# A nanobody against a DUF5666 protein from Fodinibius

Our target was a DUF5666 domain-containing protein from Fodinibius, possibly just one domain of it. The binder was a nanobody, numbered here sequentially along its chain, as is the target.

Target: MGRITKLLFVLLIAVTITQCNNINSTPDTDLHFEGEVTYMELEGGFWAVQTDEETYEPTNLPSEFQKDGLEVTVSANIEENMGSIRMVGPIIRIVDIAKR

Starting nanobody: QVQLQESGGGLVQAGGSLRLSCAASGNIFYGPPMGWYRQAPGKERELVASIFRSGYTDYADSVKGRFTISRDNAKNTVYLQMNSLKPEDTAVYYCAALQYFSGGLRRRSRPPSIYWGQGTQVTVSS

Predicted starting complex, target first:
């Protein structure tokens, strides 16, 4: 009784310790990427986030990130209902953004 | 020095189809944003369809479901498949390509530029 009960108790503690790091801070969005904030001098000027594969136009780039050349990590959704076609790249709504 | 060459325009009856092609040549980005604009007499030029570097596409509401933009990056060529054509689609169709450079450590990049083709006439008869 005592040795088998002690082994089961130790196993249960080890299992509970190994499960403590399941925090998911990554949003479930259309896009997750690393990029560079760029001011685009086209059509009256706007802020974009550029990657090697695409240029995105955020509707909601926070003012603290409005710095040309700033490297960022972004989670965002593509905005399909903005009412106008743009040639530069997809319009996005940022869900999470952080400096790199 | 970017050149855009359109082809495939012409006269078609309402309900018909046409396929426009636009080949890009010269010193242009591989797989640049490209699109089709159109201009009817007495109207402003309007964007009809875009295809972006990633391959994402977007369309004017008036052509959704009837027009399809596609690209062959190996040929630097963009296509516009136009189905169920209406007299209201009558216009000169222009291919456009956007050239821009990344920022970052190479901040002396040039401003973005739009390059235009010569235009191809599409006429849809009743």
């Amino acid at each position: 009784m005592g040795r088998i009960t002690k082994l089961l108790f130790v196993l249960l503690i080890a299992v509970t310790i190994t499960q403590c790091n399941n925090i998911n801070s990554t949003p479930d969005t259309d896009l997750h990427f690393e990029g560079e904030v760029t001011y685009m001098e086209l059509e009256g000027g706007f802020w974009a986030v550029q990657t090697d594969e695409e240029t995105y136009e955020p509707t909601n780039l926070p003012s603290e990130f409005q710095k040309d050349g700033l490297e960022v990590t972004v989670s965002a959704n593509i905005e399909e209902n903005m009412g106008s076609i743009r040639m530069v790249g997809p319009i996005i709504r940022i869900v999470d953004i952080a400096k790199r | 020095q970017v050149q855009l060459q359109e082809s495939g325009g012409g006269l078609v009856q309402a309900g018909g189809s046409l396929r426009l092609s636009c080949a890009a040549s010269g010193n242009i980005f591989y797989g640049p944003p490209m699109g089709w604009y159109r201009q009817a007499p007495g109207k402003e030029r309007e964007l009809v369809a875009s295809i972006f570097r990633s391959g994402y596409t977007d369309y004017a509401d008036s052509v959704k479901g009837r027009f399809t933009i596609s690209r062959d990056n190996a040929k630097n060529t963009v296509y516009l498949q136009m189905n169920s054509l209406k007299p209201e689609d009558t216009a000169v169709y222009y291919c456009a390509a956007l050239q821009y450079f990344s920022g970052g450590l190479r901040r002396r990049s040039r401003p973005p530029s739009i390059y235009w083709g010569q235009g191809t006439q599409v006429t849809v008869s009743s």

The site combined a largely nonpolar loop, running from target Ile85 through Met87 and Val88 to Pro90, with a patch around Met40 and Leu42 and acidic residues such as Glu36, Asp52 and Glu54. Every structure and outcome here is a model's prediction, untested by experiment. Each variant was built on the incumbent, the best design so far, and compared with it.

## The CDRs along the target's 87–90 loop

The first variant, Pro33→Tyr with Tyr100→Glu, was predicted to destabilize the complex severely. Binder Pro33 had grazed target Met87 and Val88, while Tyr100 had packed against and hydrogen-bonded to target Thr55. No reliable pose emerged. A bulky ring might have crowded the loop, or a new negative charge might have suited this acidic surface poorly.

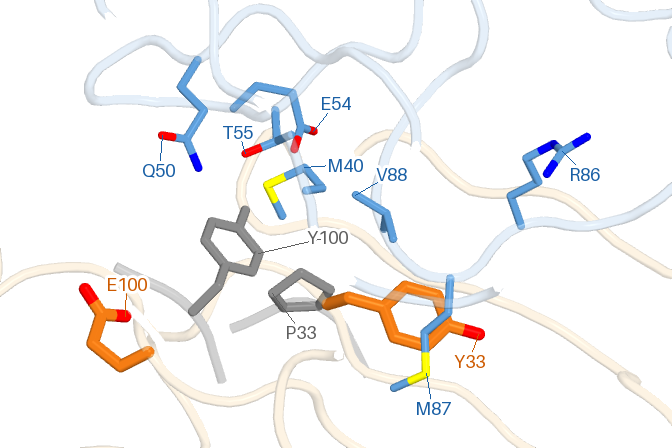
Pro33→Tyr and Tyr100→Glu, overlaid on the earlier pose near target Thr55, Met87 and Val88, with old side chains gray, new ones orange and target residues blue. The close-ups each come from a single predicted structure, whose polar contacts are dashed; the text follows the consensus of the predictions, so the two can differ.

Ser50→Asp with Phe101→Gly came out far behind in the prediction. Binder Ser50 had lightly touched target Met87, and Phe101 target Gln50, but the variant could not be placed with confidence. Burying a carboxylate beside methionine is plausibly costly, though glycine could also have loosened CDR3.

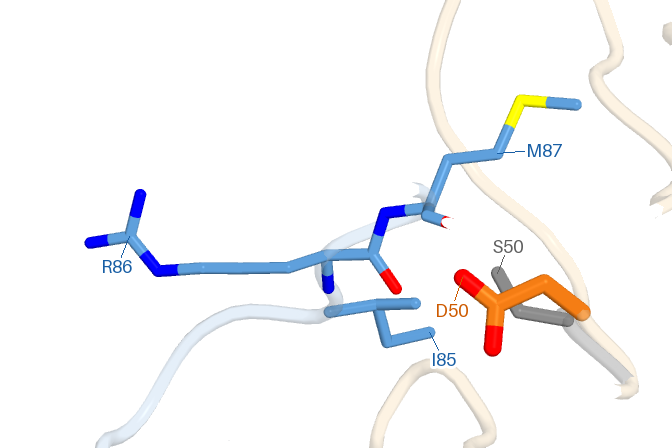
Ser50→Asp, overlaid on the earlier pose beside target Ile85, Arg86 and Met87.

Phe52→Tyr with Pro112→Met outperformed the starting design in silico. Binder Tyr52 kept the ring's packing along target Met87 to Pro90 and added a hydrogen bond to the Gly89 backbone. Met112 reached target Met40 as well as Leu42, a natural setting for a flexible nonpolar chain. The pose shifted, bringing binder Leu47 onto target Met87 and binder Arg110 onto target Thr38 and Met40. Either change could have helped, and both entered the incumbent.

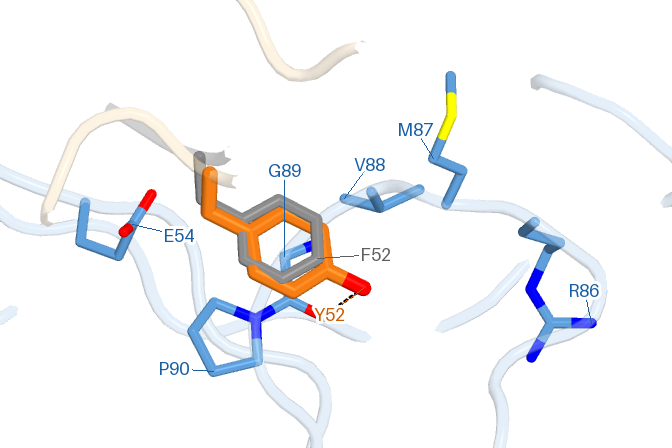
Phe52→Tyr against target Met87, Val88, Gly89 and Pro90.

Ser50→Asp with Tyr100→Ile was much less likely to bind, by the model. Binder Ser50 had by now packed on target Met87, while Tyr100 only skimmed target Gln50, Thr55 and Val88. No convincing pose remained. Aspartate at 50 had now fared badly with different partners, which cast suspicion on it without isolating it.

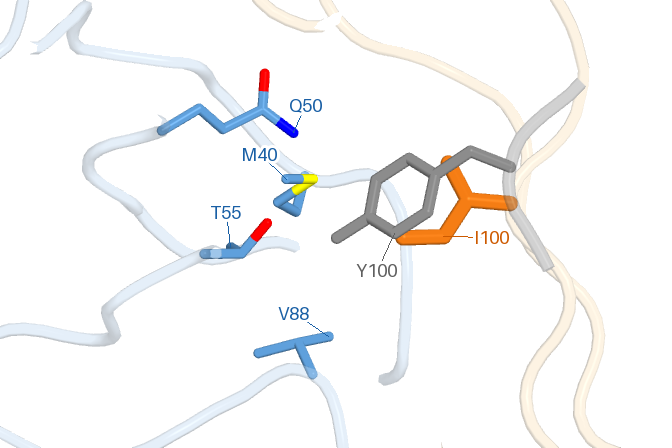
Tyr100→Ile near target Met40, Gln50, Thr55 and Val88.

Ser54→Ile with Ala96→Gly underperformed in silico. Binder Ile54 packed on target Glu53 and Glu54 and kept the backbone hydrogen bond to Glu54, but lost the one made by serine's hydroxyl. Gly96 barely reached target Met87, on which alanine had packed, and binder Leu47 and Leu98 lost their packing there too. Both changes removed something that probably mattered.

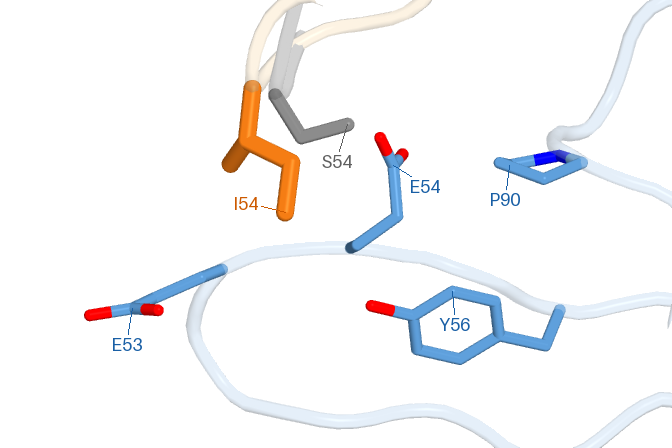
Ser54→Ile beside target Glu53 and Glu54.

Gly35→Leu with Leu98→Met was predicted to be very damaging. Binder Gly35 had just touched target Met87, and Leu98 had packed on target Met87 and Val88. The variant had no dependable pose, perhaps because a side chain at 35 took up room that the target's methionine needed.

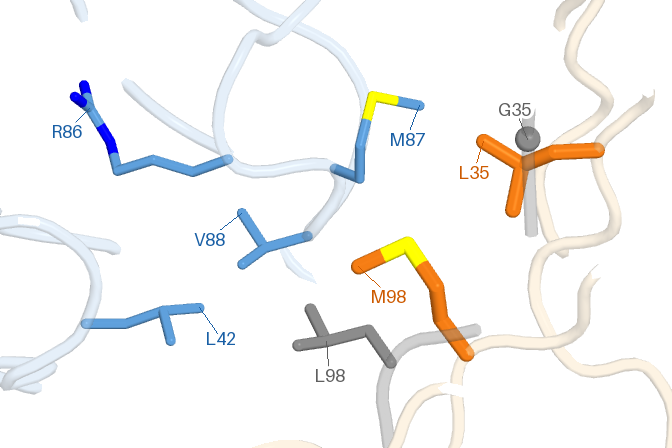
Gly35→Leu and Leu98→Met around target Leu42, Met87 and Val88.

At the same positions, Gly35→Asp with Leu98→Tyr also fell far behind in the prediction. With no trustworthy pose, we can only infer that the space around target Met87 and Val88 accepted added bulk or charge poorly. Neither pair separated the role of binder position 35 from that of 98.

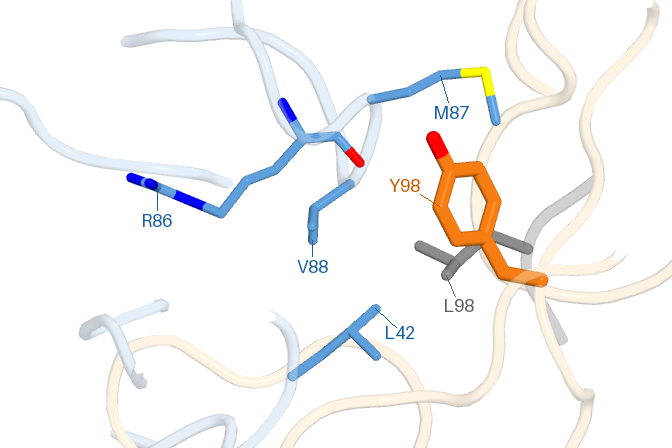
Leu98→Tyr, overlaid on the earlier pose near target Leu42, Met87 and Val88.

Tyr52→Phe with Tyr100→Phe was predicted to destabilize the complex. In a shifted pose, binder Phe52 lost the hydrogen bond to target Gly89 and the packing on Val88. Phe100 packed more closely than tyrosine had, against target Met40, Thr55 and Val88. The result was consistent with a useful hydroxyl at 52, but both hydroxyls had gone together.

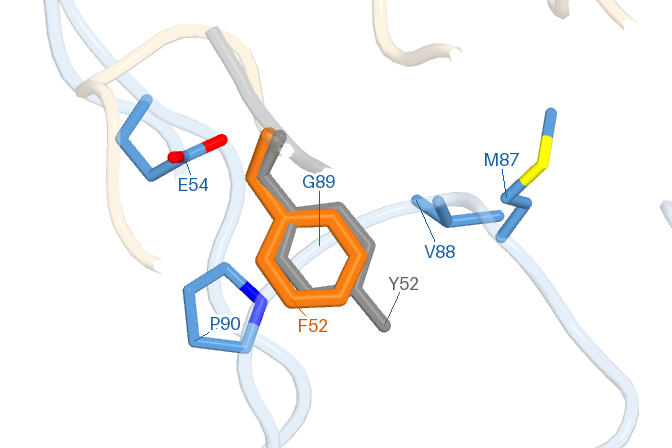
Tyr52→Phe along target Met87 to Pro90.

## CDR2, CDR3 and the polar rim

Arg53→His with Arg108→Leu came out behind in the prediction. Binder Arg53 had only brushed target Glu53 and Glu54, whereas histidine packed on Glu53 and made a backbone hydrogen bond to Glu54. Leu108 met target Glu36, where arginine had held no stable contact. However, binder Leu47 and Ser54 lost packing on target Met87 and Glu54, respectively. Removing positive charge near an acidic surface may also have hurt.

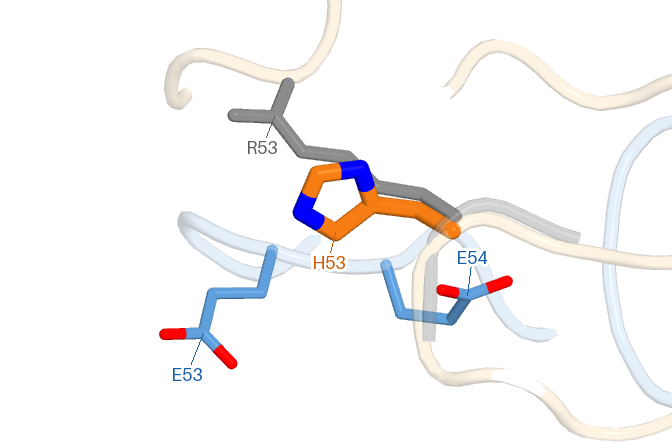
Arg53→His beside target Glu53 and Glu54.

Ser109→Asp with Arg110→Trp was less likely to bind, by the model. Neither residue at binder position 109 engaged the target consistently. Trp110 lay against target Gln50, giving up arginine's packing on Thr38 and Met40, and binder Tyr52 lost its packing on target Val88. The lost packing or the more negative loop could have been responsible.

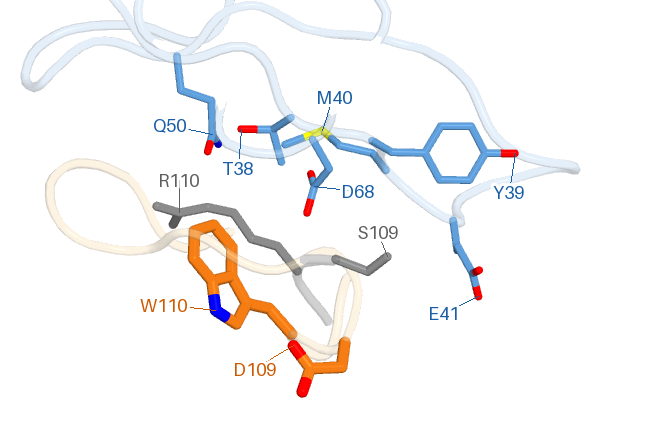
Ser109→Asp and Arg110→Trp near target Thr38, Met40, Gln50 and Asp68.

Arg107→Ser alone was predicted to be tolerated, with essentially no change. Binder Arg107 had scarcely touched target Glu36, and serine made no lasting contact, so this charge appeared dispensable. The incumbent stayed.

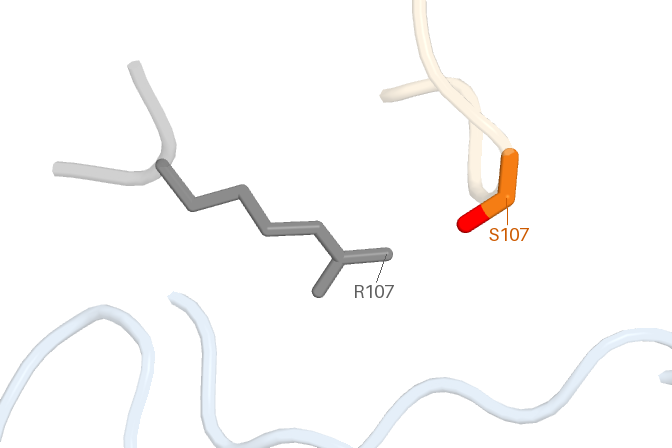
Arg107→Ser, with the old binder overlaid on the new pose and no target residue close enough to draw.

Arg108→Ser with Arg110→Lys came out level in the prediction and was not kept. Binder Ser108 grazed target Glu36 and Gln50. Lys110 preserved the packing on target Thr38 and Met40, adding a hydrogen bond to the Tyr39 backbone and a salt bridge with Asp68. A long, positive side chain thus seemed to fit here, but binder Leu47 and Tyr52 lost packing on target Met87, possibly offsetting the gains.

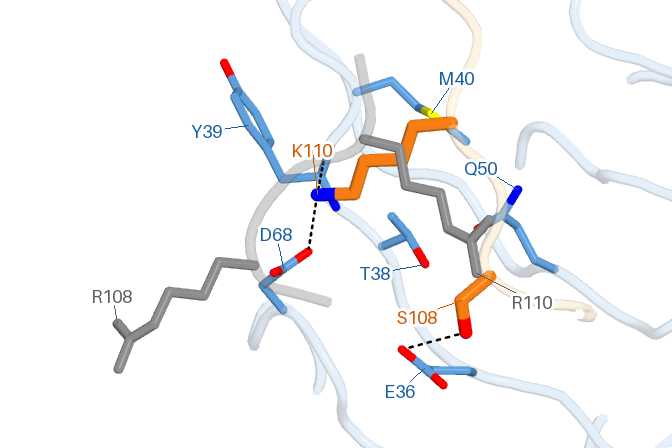
Arg108→Ser and Arg110→Lys among target Glu36, Thr38, Tyr39, Met40 and Asp68.

## Aromatic positions and their neighbors

Tyr100→Pro, by itself, underperformed in silico. The binder's light contacts from this position to target Gln50, Thr55 and Val88 disappeared. Binder Arg110 also left target Met40, although Leu98 gained target Leu42. Proline may have altered the shape of CDR3, in addition to removing the ring.

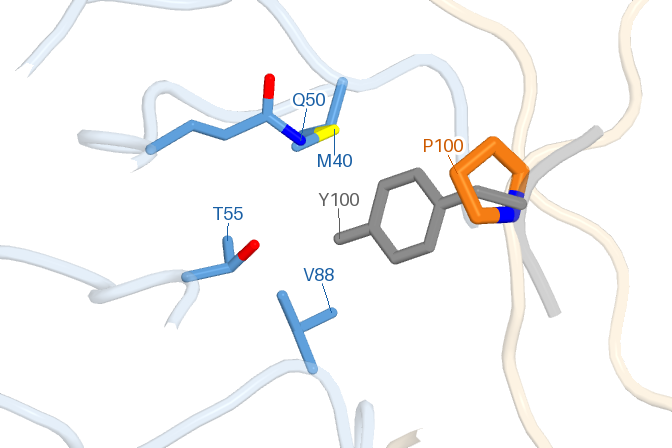
Tyr100→Pro near target Met40, Gln50, Thr55 and Val88.

Tyr52→Asn was predicted to destabilize the complex greatly. Binder Tyr52 had covered target Met87 to Pro90, and without it no confident placement was found. This single change suggested that a small polar amide could not replace a broad ring on that surface.

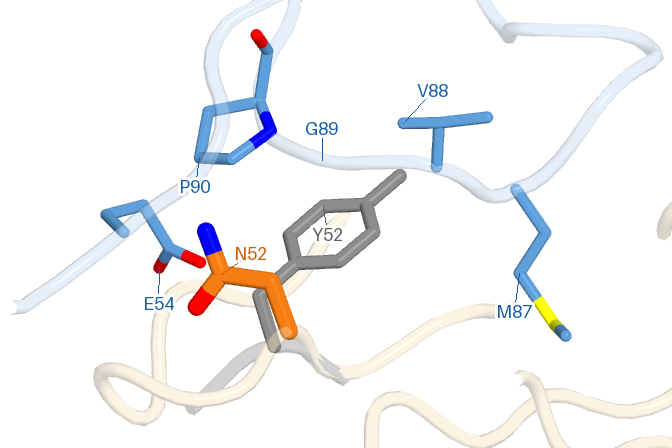
Tyr52→Asn, overlaid on the earlier pose along target Met87 to Pro90.

Arg107→Pro with Ile114→Tyr was predicted to be advantageous. Binder Tyr114 retained isoleucine's packing on target Leu42 and Glu43, extended it to Arg86, and hydrogen-bonded to the Arg86 backbone. Pro107 merely brushed target Gln50. Elsewhere, binder Leu98 gained packing on target Leu42, while Ser54 and Arg110 lost theirs on target Glu54 and Met40. Tyrosine's reach offered the more visible explanation, though proline might have stiffened CDR3. Both were carried into the new incumbent.

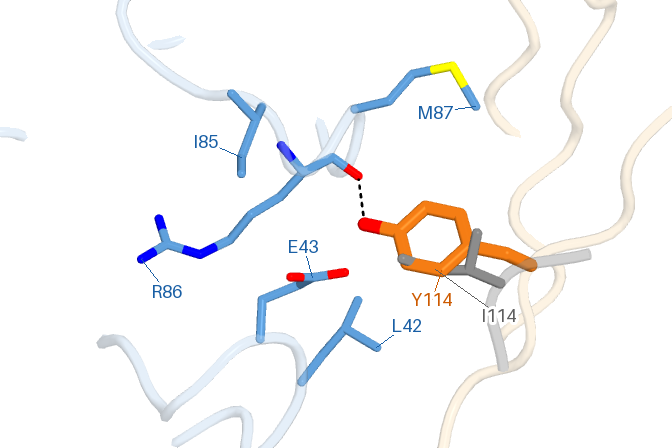
Ile114→Tyr among target Leu42, Glu43, Arg86 and Met87.

On this new background, Tyr52→Asn came out behind in the prediction, though less drastically than before. Binder Tyr52 had no longer been hydrogen-bonded to target Gly89, but still packed along the loop. Asparagine traded that packing for hydrogen bonds to target Glu54 and the Val88 backbone, and binder Leu98 lost its packing on target Met87. The polar contacts apparently did not make up for the ring.

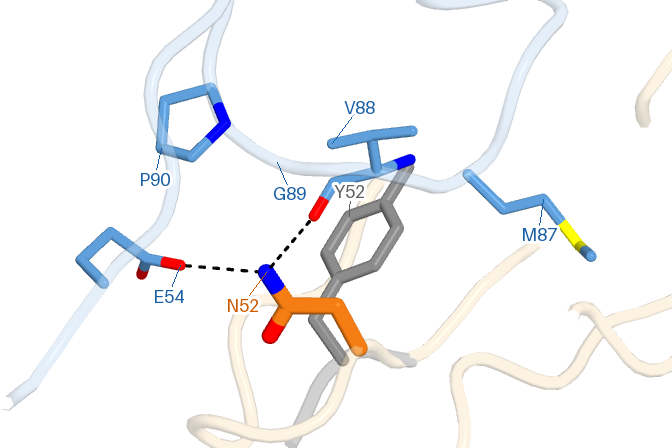
Tyr52→Asn near target Glu54 and Met87 to Pro90, with the old binder overlaid on the new pose.

## CDR1 and CDR3

Gly31→Pro was more likely to bind, by the model, and became the incumbent. Neither residue at this binder position made steady contact with the target. Elsewhere, binder Ser54 regained packing on target Glu54 and Arg108 settled onto target Gln50 and Thr51, while binder Ser50, Leu98 and Tyr100 lost contacts. The effect seemed indirect, perhaps through proline restricting the CDR1 backbone.

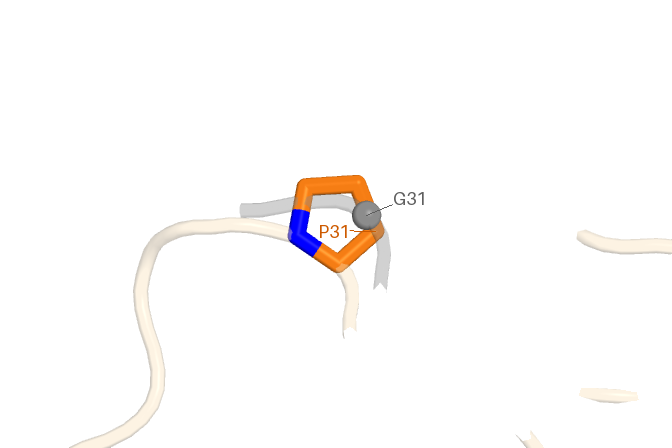
Gly31→Pro, with no target residue close enough to draw.

Next door, Tyr30→Arg underperformed in silico. Binder Arg30 made a hydrogen bond to the backbone of target Asp52, where tyrosine had made no stable contact. The contacts did not explain the setback.

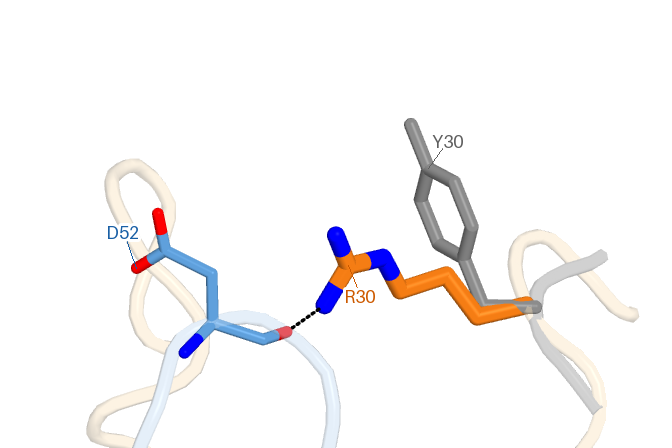
Tyr30→Arg beside target Asp52.

Ala96→Trp with Arg108→Glu was predicted to be severely damaging. In the incumbent, binder Arg108 formed salt bridges with target Glu36, Asp52 and Glu71. Glutamate, probably repelled by these acids, held no steady contact. Trp96 still packed on target Met87, but the pose shifted and binder Leu98 lost its packing there. Charge reversal and added bulk could each have contributed.

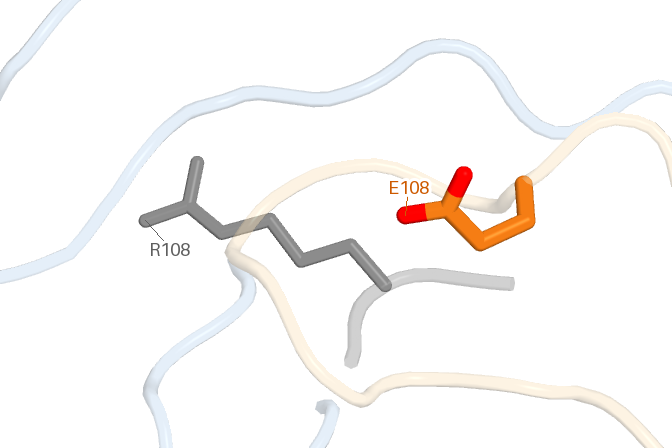
Arg108→Glu, with the old binder overlaid on the new pose and no target residue close enough to draw.

## The interface as a whole

The best design carried Gly31→Pro, Phe52→Tyr, Arg107→Pro, Pro112→Met and Ile114→Tyr. It came out far ahead of the start in the prediction, with a moderately confident interface.

Final nanobody: QVQLQESGGGLVQAGGSLRLSCAASGNIFYPPPMGWYRQAPGKERELVASIYRSGYTDYADSVKGRFTISRDNAKNTVYLQMNSLKPEDTAVYYCAALQYFSGGLRPRSRPMSYYWGQGTQVTVSS

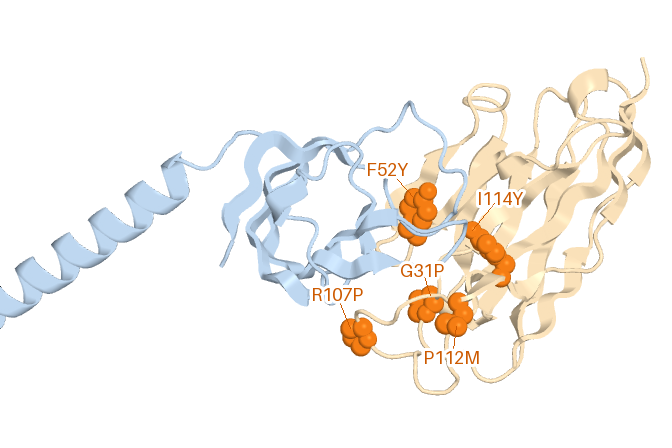
The final complex, with the target pale blue, the binder pale orange and side chains that differ from the start as orange spheres.

The predictions favored a close, nonpolar fit around target Met87, supplied by binder Leu47, Ala96 and Leu98, with an aromatic ring at 52 covering the loop through Pro90. They favored designs with tyrosine at binder position 114, spanning target Leu42 and Arg86, and serine at 54, hydrogen-bonding to target Glu54. At the rim, long positive side chains suited the final pose: binder Arg108 faced target Glu36, Asp52 and Glu71, and Arg110 faced target Asp68. Proline at binder position 31 helped without any steady contact of its own.

The clearest changes to avoid were asparagine at binder position 52, proline at 100 and arginine at 30. Paired changes also argued, less directly, against bulk or negative charge near target Met87 and against acidic residues in CDR3. New hydrogen bonds alone did not earn a better prediction, especially when they came at the expense of packing on the target's 87–90 loop.